# Designing a minibinder for a Gfo/Idh/MocA family protein

The target is a Gfo/Idh/MocA family protein from the Terrabacteria group, possibly just one domain of it: RFVLIGCGRIGERHALLIQQYAKLIAVVDIIPDRAKHFSNIFQARNFDSLQAFLAEKLAIDIAVICTPNGLHATQAIQCLEQGMDVIVEKP

The starting design is a 69-residue minibinder: MSMLEKQFIEALKLIRELRKKNGEGYRIVVFLDEDGNVYAAPVAEKDAKAFMESGIPYEIAKKWSEENQ

In silico complex, binder last:
């Protein structure tokens, strides 16, 4: 059970792999249209902030973080503190 | 098979193995790089913030992976 954080070009590649090997539960992007677009394609819930996603307390095992480099550490910490393992793309 | 797909499969394998090995109270941090490498390290949940804020979490995970493979 996965969440994808970052709904850009790299995020799309990860979303396809998650759908193939696991289950994509939620997607997060600060640009709401990007999160909604991925939500429609992959039939996942969408959130326009990590805080909104975390507040739902969904049962997620792994977070994939593929946002701009300056955001990775903060996002990873928040996911780790909620009990997820994390995969960080291109530090 | 693409480089990213190989990295993703390896990441899942490492998470599964390291979770089994380290048990509760640990989280697995995995880094995927531009060269096709996958580096993973188990981190005690209490240390997660310090680890990610160390300035060098990628290098720490790389060293851990090289020492524990």
């Amino acid at each position: 059970r996965f969440v994808l954080i970052g709904c850009g070009r790299i995020g799309e590649r990860h979303a396809l792999l998650i759908q193939q090997y696991a289950k994509l539960i939620a997607v997060v992007d600060i640009i709401p249209d990007r999160a909604k677009h991925f939500s429609n394609i992959f039939q996942a819930r969408n959130f326009d902030s990590l805080q909104a996603f975390l507040a739902e307390k969904l049962a997620i095992d792994i977070a994939v973080i593929c946002t701009p480099n300056g955001l990775h550490a903060t996002q990873a910490i928040q996911c780790l503190e909620q009990g997820m393992d994390v995969i960080v793309e291109k530090p | 098979m693409s480089m990213l797909e190989k990295q993703f499969i390896e990441a899942l394998k490492l998470i599964r193995e390291l979770r089994k090995k380290n048990g509760e109270g640990y989280r697995i941090v995995v880094f995927l790089d531009e060269d096709g490498n996958v580096y993973a390290a188990p981190v005690a949940e209490k240390d997660a913030k310090a680890f990610m804020e160390s300035g060098i979490p990628y290098e720490i995970a790389k060293k851990w992976s090289e020492e524990n493979q």

The binder's first strand runs alongside target residues D85 to K90, joined to them by backbone hydrogen bonds. On one side, its first helix covers target F2, I62, I87 and the helix carrying R13, H14, L17, I18 and Y21. On the other, its second helix meets target A73, A76, I77 and L80. All structures and outcomes here come from computation, not laboratory measurement. Mutations always refer to the binder.

## The paired strand and its surroundings

What does E10Q/E34A do to the starting design? Binder E10 makes no lasting contact, while E34 rests against target K90. The mutant ranks about the same. Q10 stays clear of the target and A34 only grazes K90 and P91, suggesting that this loop glutamate contributes little. Neither mutation is kept.

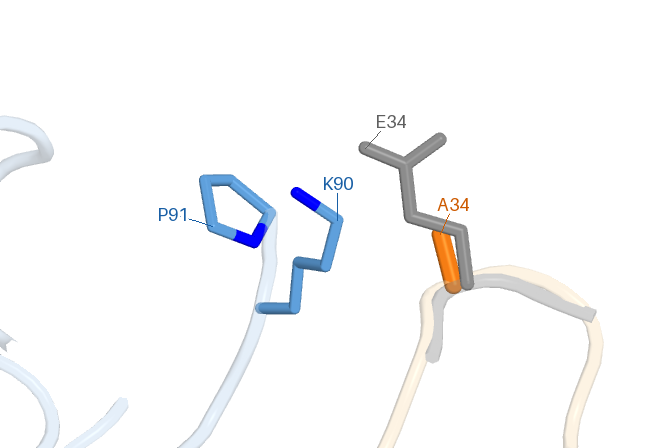
E34A is shown near target K90 and P91, with the old side chain gray, the new one orange and the target's residues blue. In every panel, a dashed line is a polar contact in that particular model; the text follows the consensus of the predictions, so the two can differ.

How does E5K/V30R/F31L fare? Binder E5 lies against target L17 and Y21 and hydrogen-bonds to Y21. V30 pairs with the backbone of V86 and V88 and touches I87, while F31 touches V88 and P91. This mutant ranks far worse, and the model cannot place it reliably, so its contacts are unknown. A long, charged arginine beside hydrophobic I87 is one plausible cause.

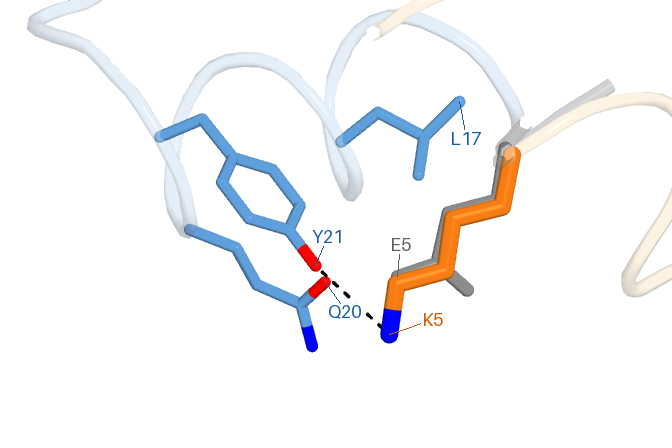
E5K is shown with target L17, Q20 and Y21.

What happens with V29I/L32T/E45S? Binder V29 touches target L80 and V86, L32 touches I87 and pairs with the backbone of V88 and K90, and E45 only skims L80, E81 and G83. The ranking is essentially unchanged. I29 keeps the valine's partners and S45 loses touch with the target. T32 retains the backbone bonds and trades the I87 contact for a hydrogen bond to E89, perhaps an even exchange. The starting design stays.

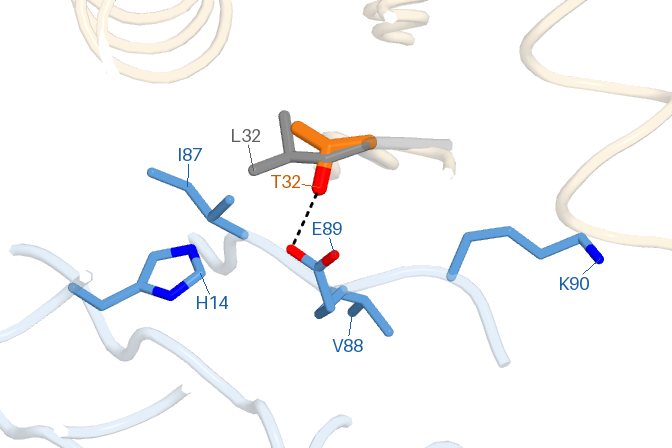
L32T is shown with target H14, I87, V88, E89 and K90.

## The flanking helices and the strand between them

Where does E24P/A48I/S65T rank? Binder E24 and S65 have no regular partner on the target, and A48, in the second helix, touches L80. The mutant ranks better and becomes the best design so far, with all three mutations carried forward.

I48 reaches target I77 and E81 as well as L80, and binder M52 now meets L80 too. Elsewhere, binder E34 moves from K90 to P91, Y58 does the reverse, and K49 leaves I77. Fuller coverage of the hydrophobic I77 and L80 is a likely explanation, although P24 and T65, which remain off the interface, could help through the binder's fold.

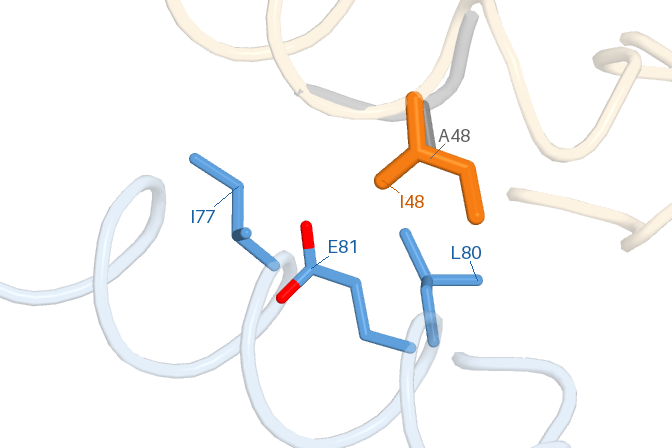
A48I is shown with target I77, L80 and E81.

What about I9L/V30W/L32E? Binder I9 leans on target Y21, while V30 and L32 flank I87 and bond to the target's backbone. The result ranks far worse than the best design so far. L9 still touches Y21, the strand remains paired, and E32 gains a hydrogen bond to H14. However, E32 puts a negative charge close to target E89, and binder L4, A11 and V29 lose contact with H14, I87 and V86, respectively. Charge repulsion and crowding by the tryptophan may both contribute.

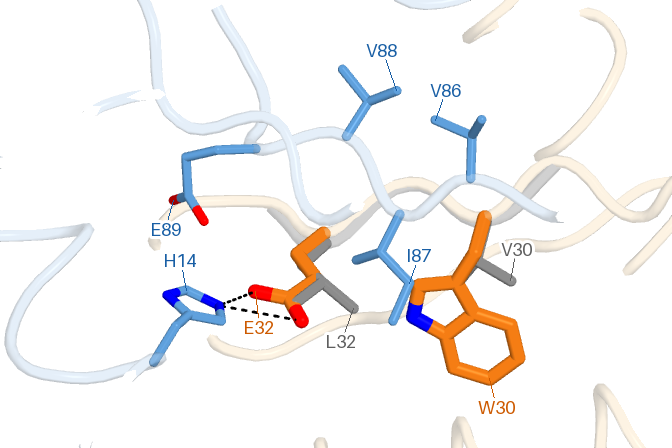
L32E and V30W are shown with target H14, V86, I87, V88 and E89.

Does I9L/F31Y/E34K change the ranking? In the best design so far, binder I9 touches target Y21, F31 touches V88 and E34 touches P91. The mutant ranks about level and is set aside. Each new residue keeps its predecessor's partner, and Y31 also reaches K90. Leucine seems tolerable at position 9, which points to the strand mutations as the trouble in the previous mutant.

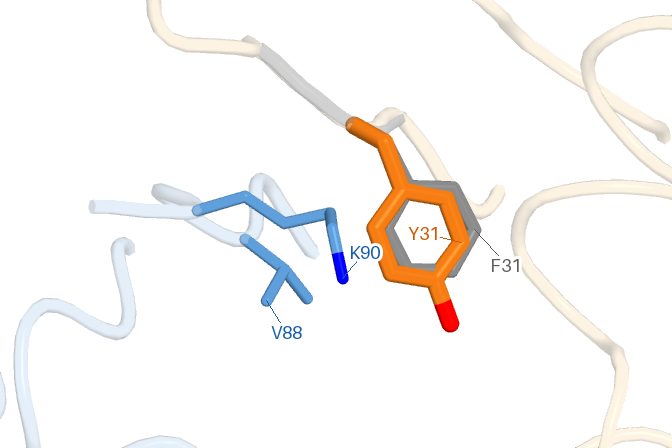
F31Y is shown with target V88 and K90.

## The first helix

What follows from L4A/L12F/Y58N? Binder L4 nestles against target R13, H14 and L17, L12 meets F2, and Y58 lies against K90. The design ranks worse. F12 adds a contact with I62, but A4 and N58 are left with only glancing contacts, and binder V29 loses V86. Shortening these two side chains probably uncovers more surface than the phenylalanine buries.

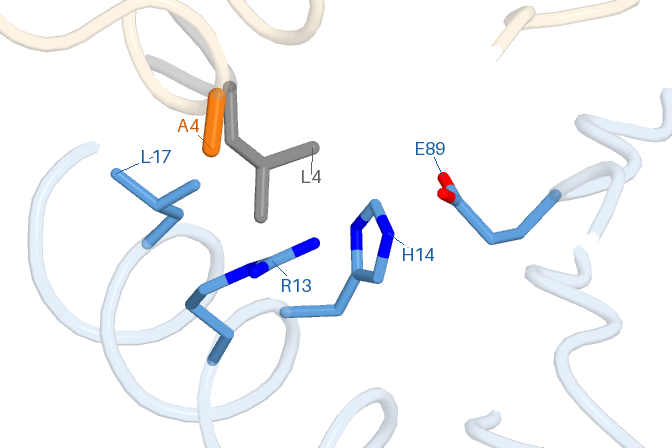
L4A is shown with target R13, H14, L17 and E89.

How does E5D/I9V/F31L compare? Binder E5 touches target L17 and hydrogen-bonds to Y21, I9 also touches Y21, and F31 rests on V88. This combination ranks worse. The shorter D5 keeps L17 and forms a salt bridge with R13, but lets go of Y21. V9 and L31 keep their partners with smaller side chains. An exposed salt bridge competes with water and may not repay the lost hydrogen bond and thinner packing.

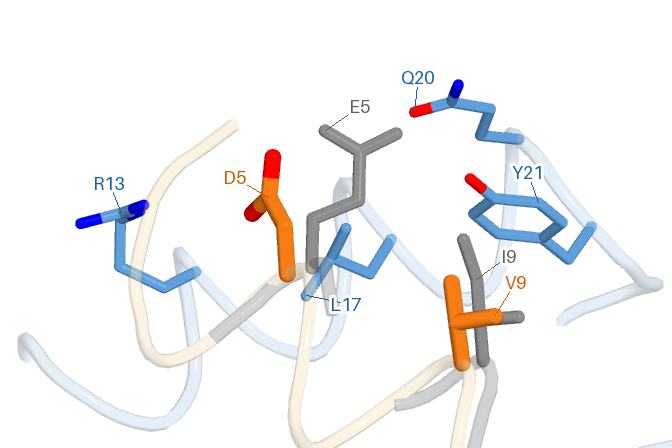
E5D and I9V are shown with target R13, L17, Q20 and Y21.

What is the effect of E5V/I15F/R19S? Binder E5 engages target L17 and Y21, I15 sits against I62, D85 and I87, and R19 forms a salt bridge with D85. The mutant ranks worse than the best design so far. V5 retains only L17, and S19 scarcely reaches D85. F15 adds V86, though binder A11 loses I87. Giving up polar links at both ends of the helix is a reasonable explanation.

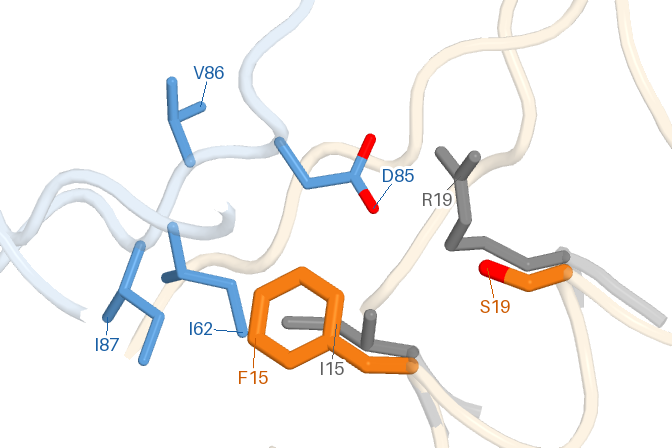
I15F and R19S are shown with target I62, D85, V86 and I87.

And L12R/I15F/L32M? Binder L12 touches target F2, I15 covers I62, D85 and I87, and L32 touches I87 from the paired strand. Here the ranking holds about steady, and the mutations are not adopted. R12 only brushes F2, Y21 and A22, F15 keeps the isoleucine's partners, and M32 adds H14. Binder A11, R19 and E34 lose some packing, so gains and losses may cancel. Since F15 is tolerated here, E5V and R19S look the likelier causes of the previous drop.

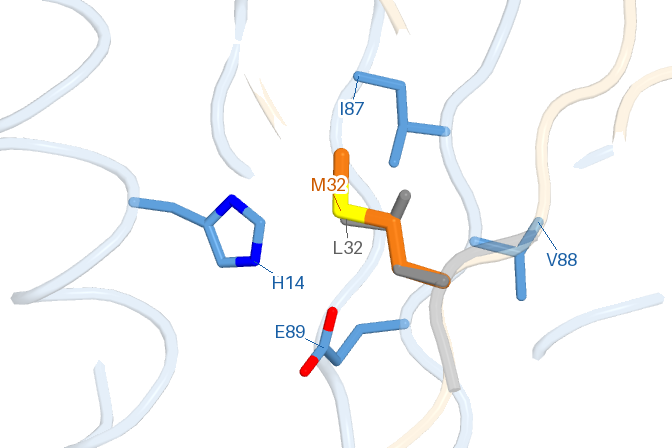
L32M is shown with target H14, I87, V88 and E89.

## Along the strand and across to the helices

How does the strand respond to R27N/V30E/F31I? Binder R27 lies against target L80 and G83 and hydrogen-bonds to the G83 backbone. V30 pairs with V86 and V88, and F31 touches V88. The mutant ranks far worse, and the binder shifts on the target.

N27 now bonds to D85 and V86, and I31 to V88 and K90, roles that belonged to binder I28 and L32. E30 loses its backbone bonds. In the first helix, R19 finds target D61, but F8 leaves F2 and I15 leaves I87. The strand appears to slip by one residue, perhaps to keep the glutamate out of the hydrophobic spot beside I87.

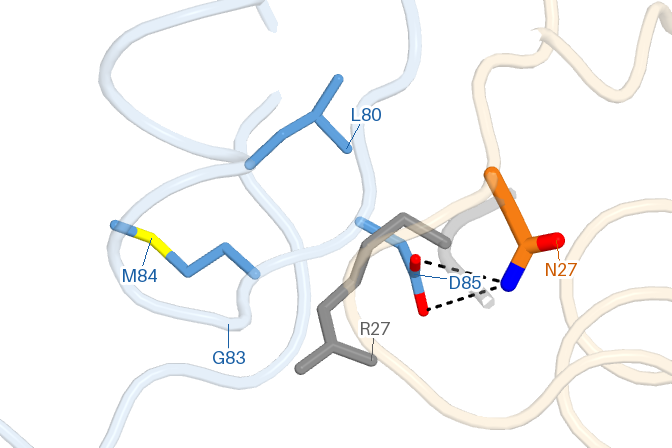
R27N is shown with target L80, G83, M84 and D85.

What comes of N22F/F31Y? Binder N22 has no persistent contact with the target, and F31 rests on V88. This pair ranks better, and both mutations are carried forward in the new best design so far. The contacts do not explain the gain: F22 stays off the target, and Y31 touches V88 as before. F31Y also appeared in a mutant that ranked level, but neither mutation is tested alone, so the credit cannot be assigned.

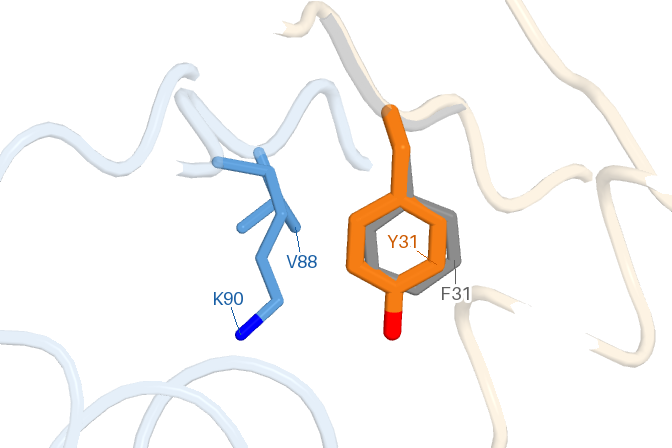
F31Y is shown beside target V88 and K90.

Where does L4F/V30M/M52L land? Binder L4 touches target R13, H14 and L17, V30 touches I87 from the paired strand, and M52 spans A76, I77 and L80. It ranks worse than the updated design. F4 keeps only R13, and L52 no longer reaches L80. M30 preserves the valine's contacts, but binder A11 and I15 both lose I87, as though the longer side chain props the helix away. New polar links to target R13, Q20 and D85 apparently do not make up for the lost packing.

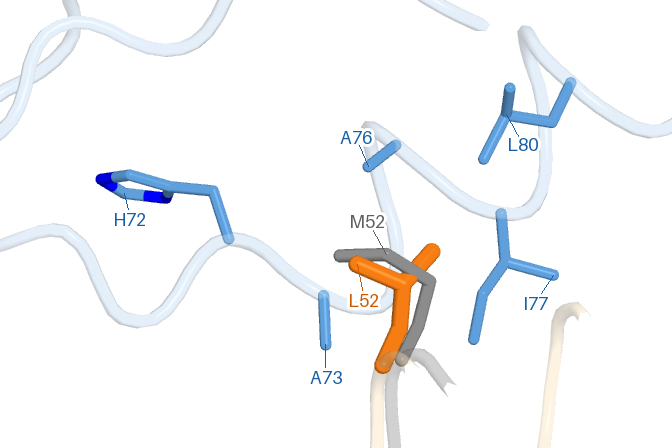
M52L is shown with target H72, A73, A76, I77 and L80.

What does R19Q/L32F do? Binder R19 makes the salt bridge with target D85, and L32 touches I87 while pairing with V88 and K90. The pair ranks worse. Q19 offers D85 only a neutral hydrogen bond, while F32 keeps the leucine's contacts and adds H14. Methionine reached H14 in a mutant that ranked level, so the lost charge pair or the rigid ring's bulk seems the more likely cause.

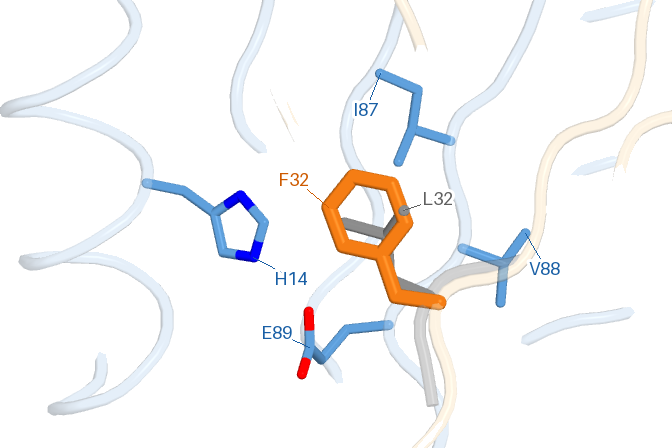
L32F is shown with target H14, I87, V88 and E89.

How does E5W/R27T/V29Y perform? Binder E5 engages target L17 and Y21, R27 touches L80 and bonds to G83, and V29 sits against L80 and V86. The mutant ranks far worse. W5 preserves the glutamate's contacts, including the hydrogen bond. T27, however, loses L80 and the bond to G83, and Y29 abandons both its partners for V88. Binder E53 and Y58 also lose their contacts. Tyrosine may be too large for a space that accepted isoleucine, and the strand no longer covers L80.

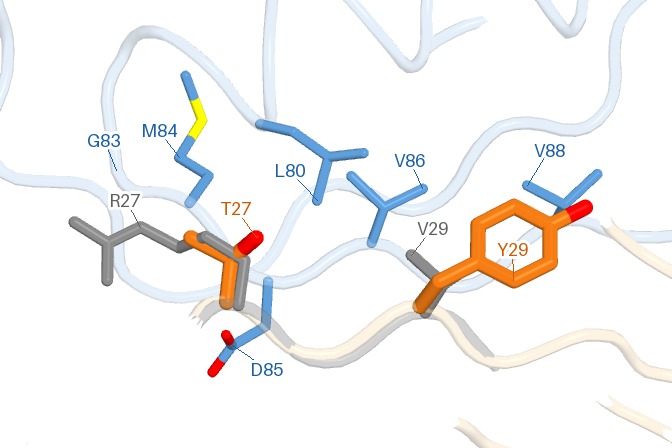
R27T and V29Y are shown with target L80, G83, M84, D85, V86 and V88.

What happens with L32D/E53K? Binder L32 touches target I87 and pairs with V88 and K90, while E53 touches I77. This mutant ranks worse, although K53 keeps I77 and binder K49 gains a salt bridge with E81. D32 retains the backbone bonds and hydrogen-bonds to H14, but loses I87 and sits near the negative E89. Glutamate met the same like charge here, which strengthens the case for repulsion.

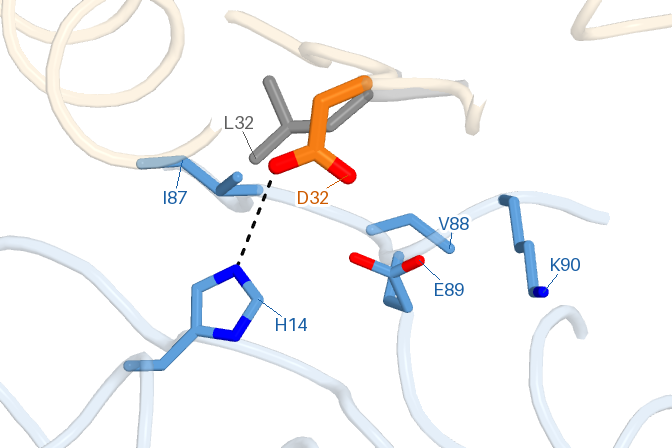
L32D is shown with target H14, I87, V88, E89 and K90.

## What this target wants

The best design overall carries N22F/E24P/F31Y/A48I/S65T, ranks better than the start and has a confidently predicted interface: MSMLEKQFIEALKLIRELRKKFGPGYRIVVYLDEDGNVYAAPVAEKDIKAFMESGIPYEIAKKWTEENQ

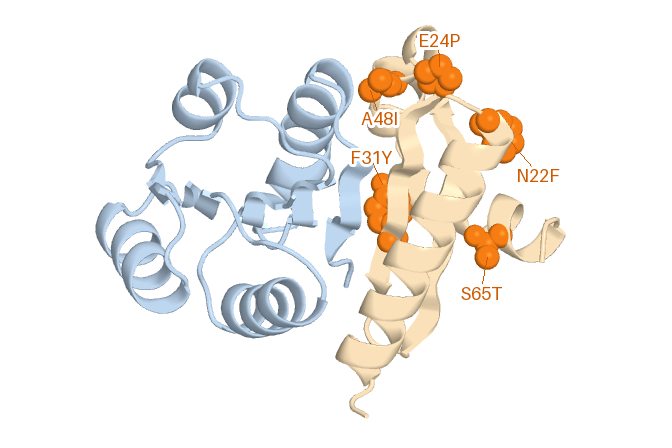
The final complex shows the target in pale blue, the binder in pale orange and the side chains that differ from the start as orange spheres.

Because the mutations come in groups, preferences at single positions are inferences. The predictions favor a binder strand paired through I28, V30 and L32 with target D85 to K90. Keep valine at 30, since every mutant with a larger or charged residue there ranks worse. Position 29 suits valine or isoleucine, and 31 an aromatic ring. At 32, leucine serves, and methionine or threonine appears tolerated. R27 supplies both packing against target L80 and a hydrogen bond to G83.

In the binder's first helix, the predictions favor hydrophobic L4, F8 and I15 over the target surface from R13 to Y21 and around F2, I62 and I87, with E5 bonding to Y21 and R19 pairing with D85. In the second helix, they favor hydrophobic side chains long enough to cover target I77 and L80, as I48 and M52 do. Avoid bulk at binder positions 29 and 30, acidic residues at 32 beside target E89, and trading hydrophobic packing for exposed salt bridges.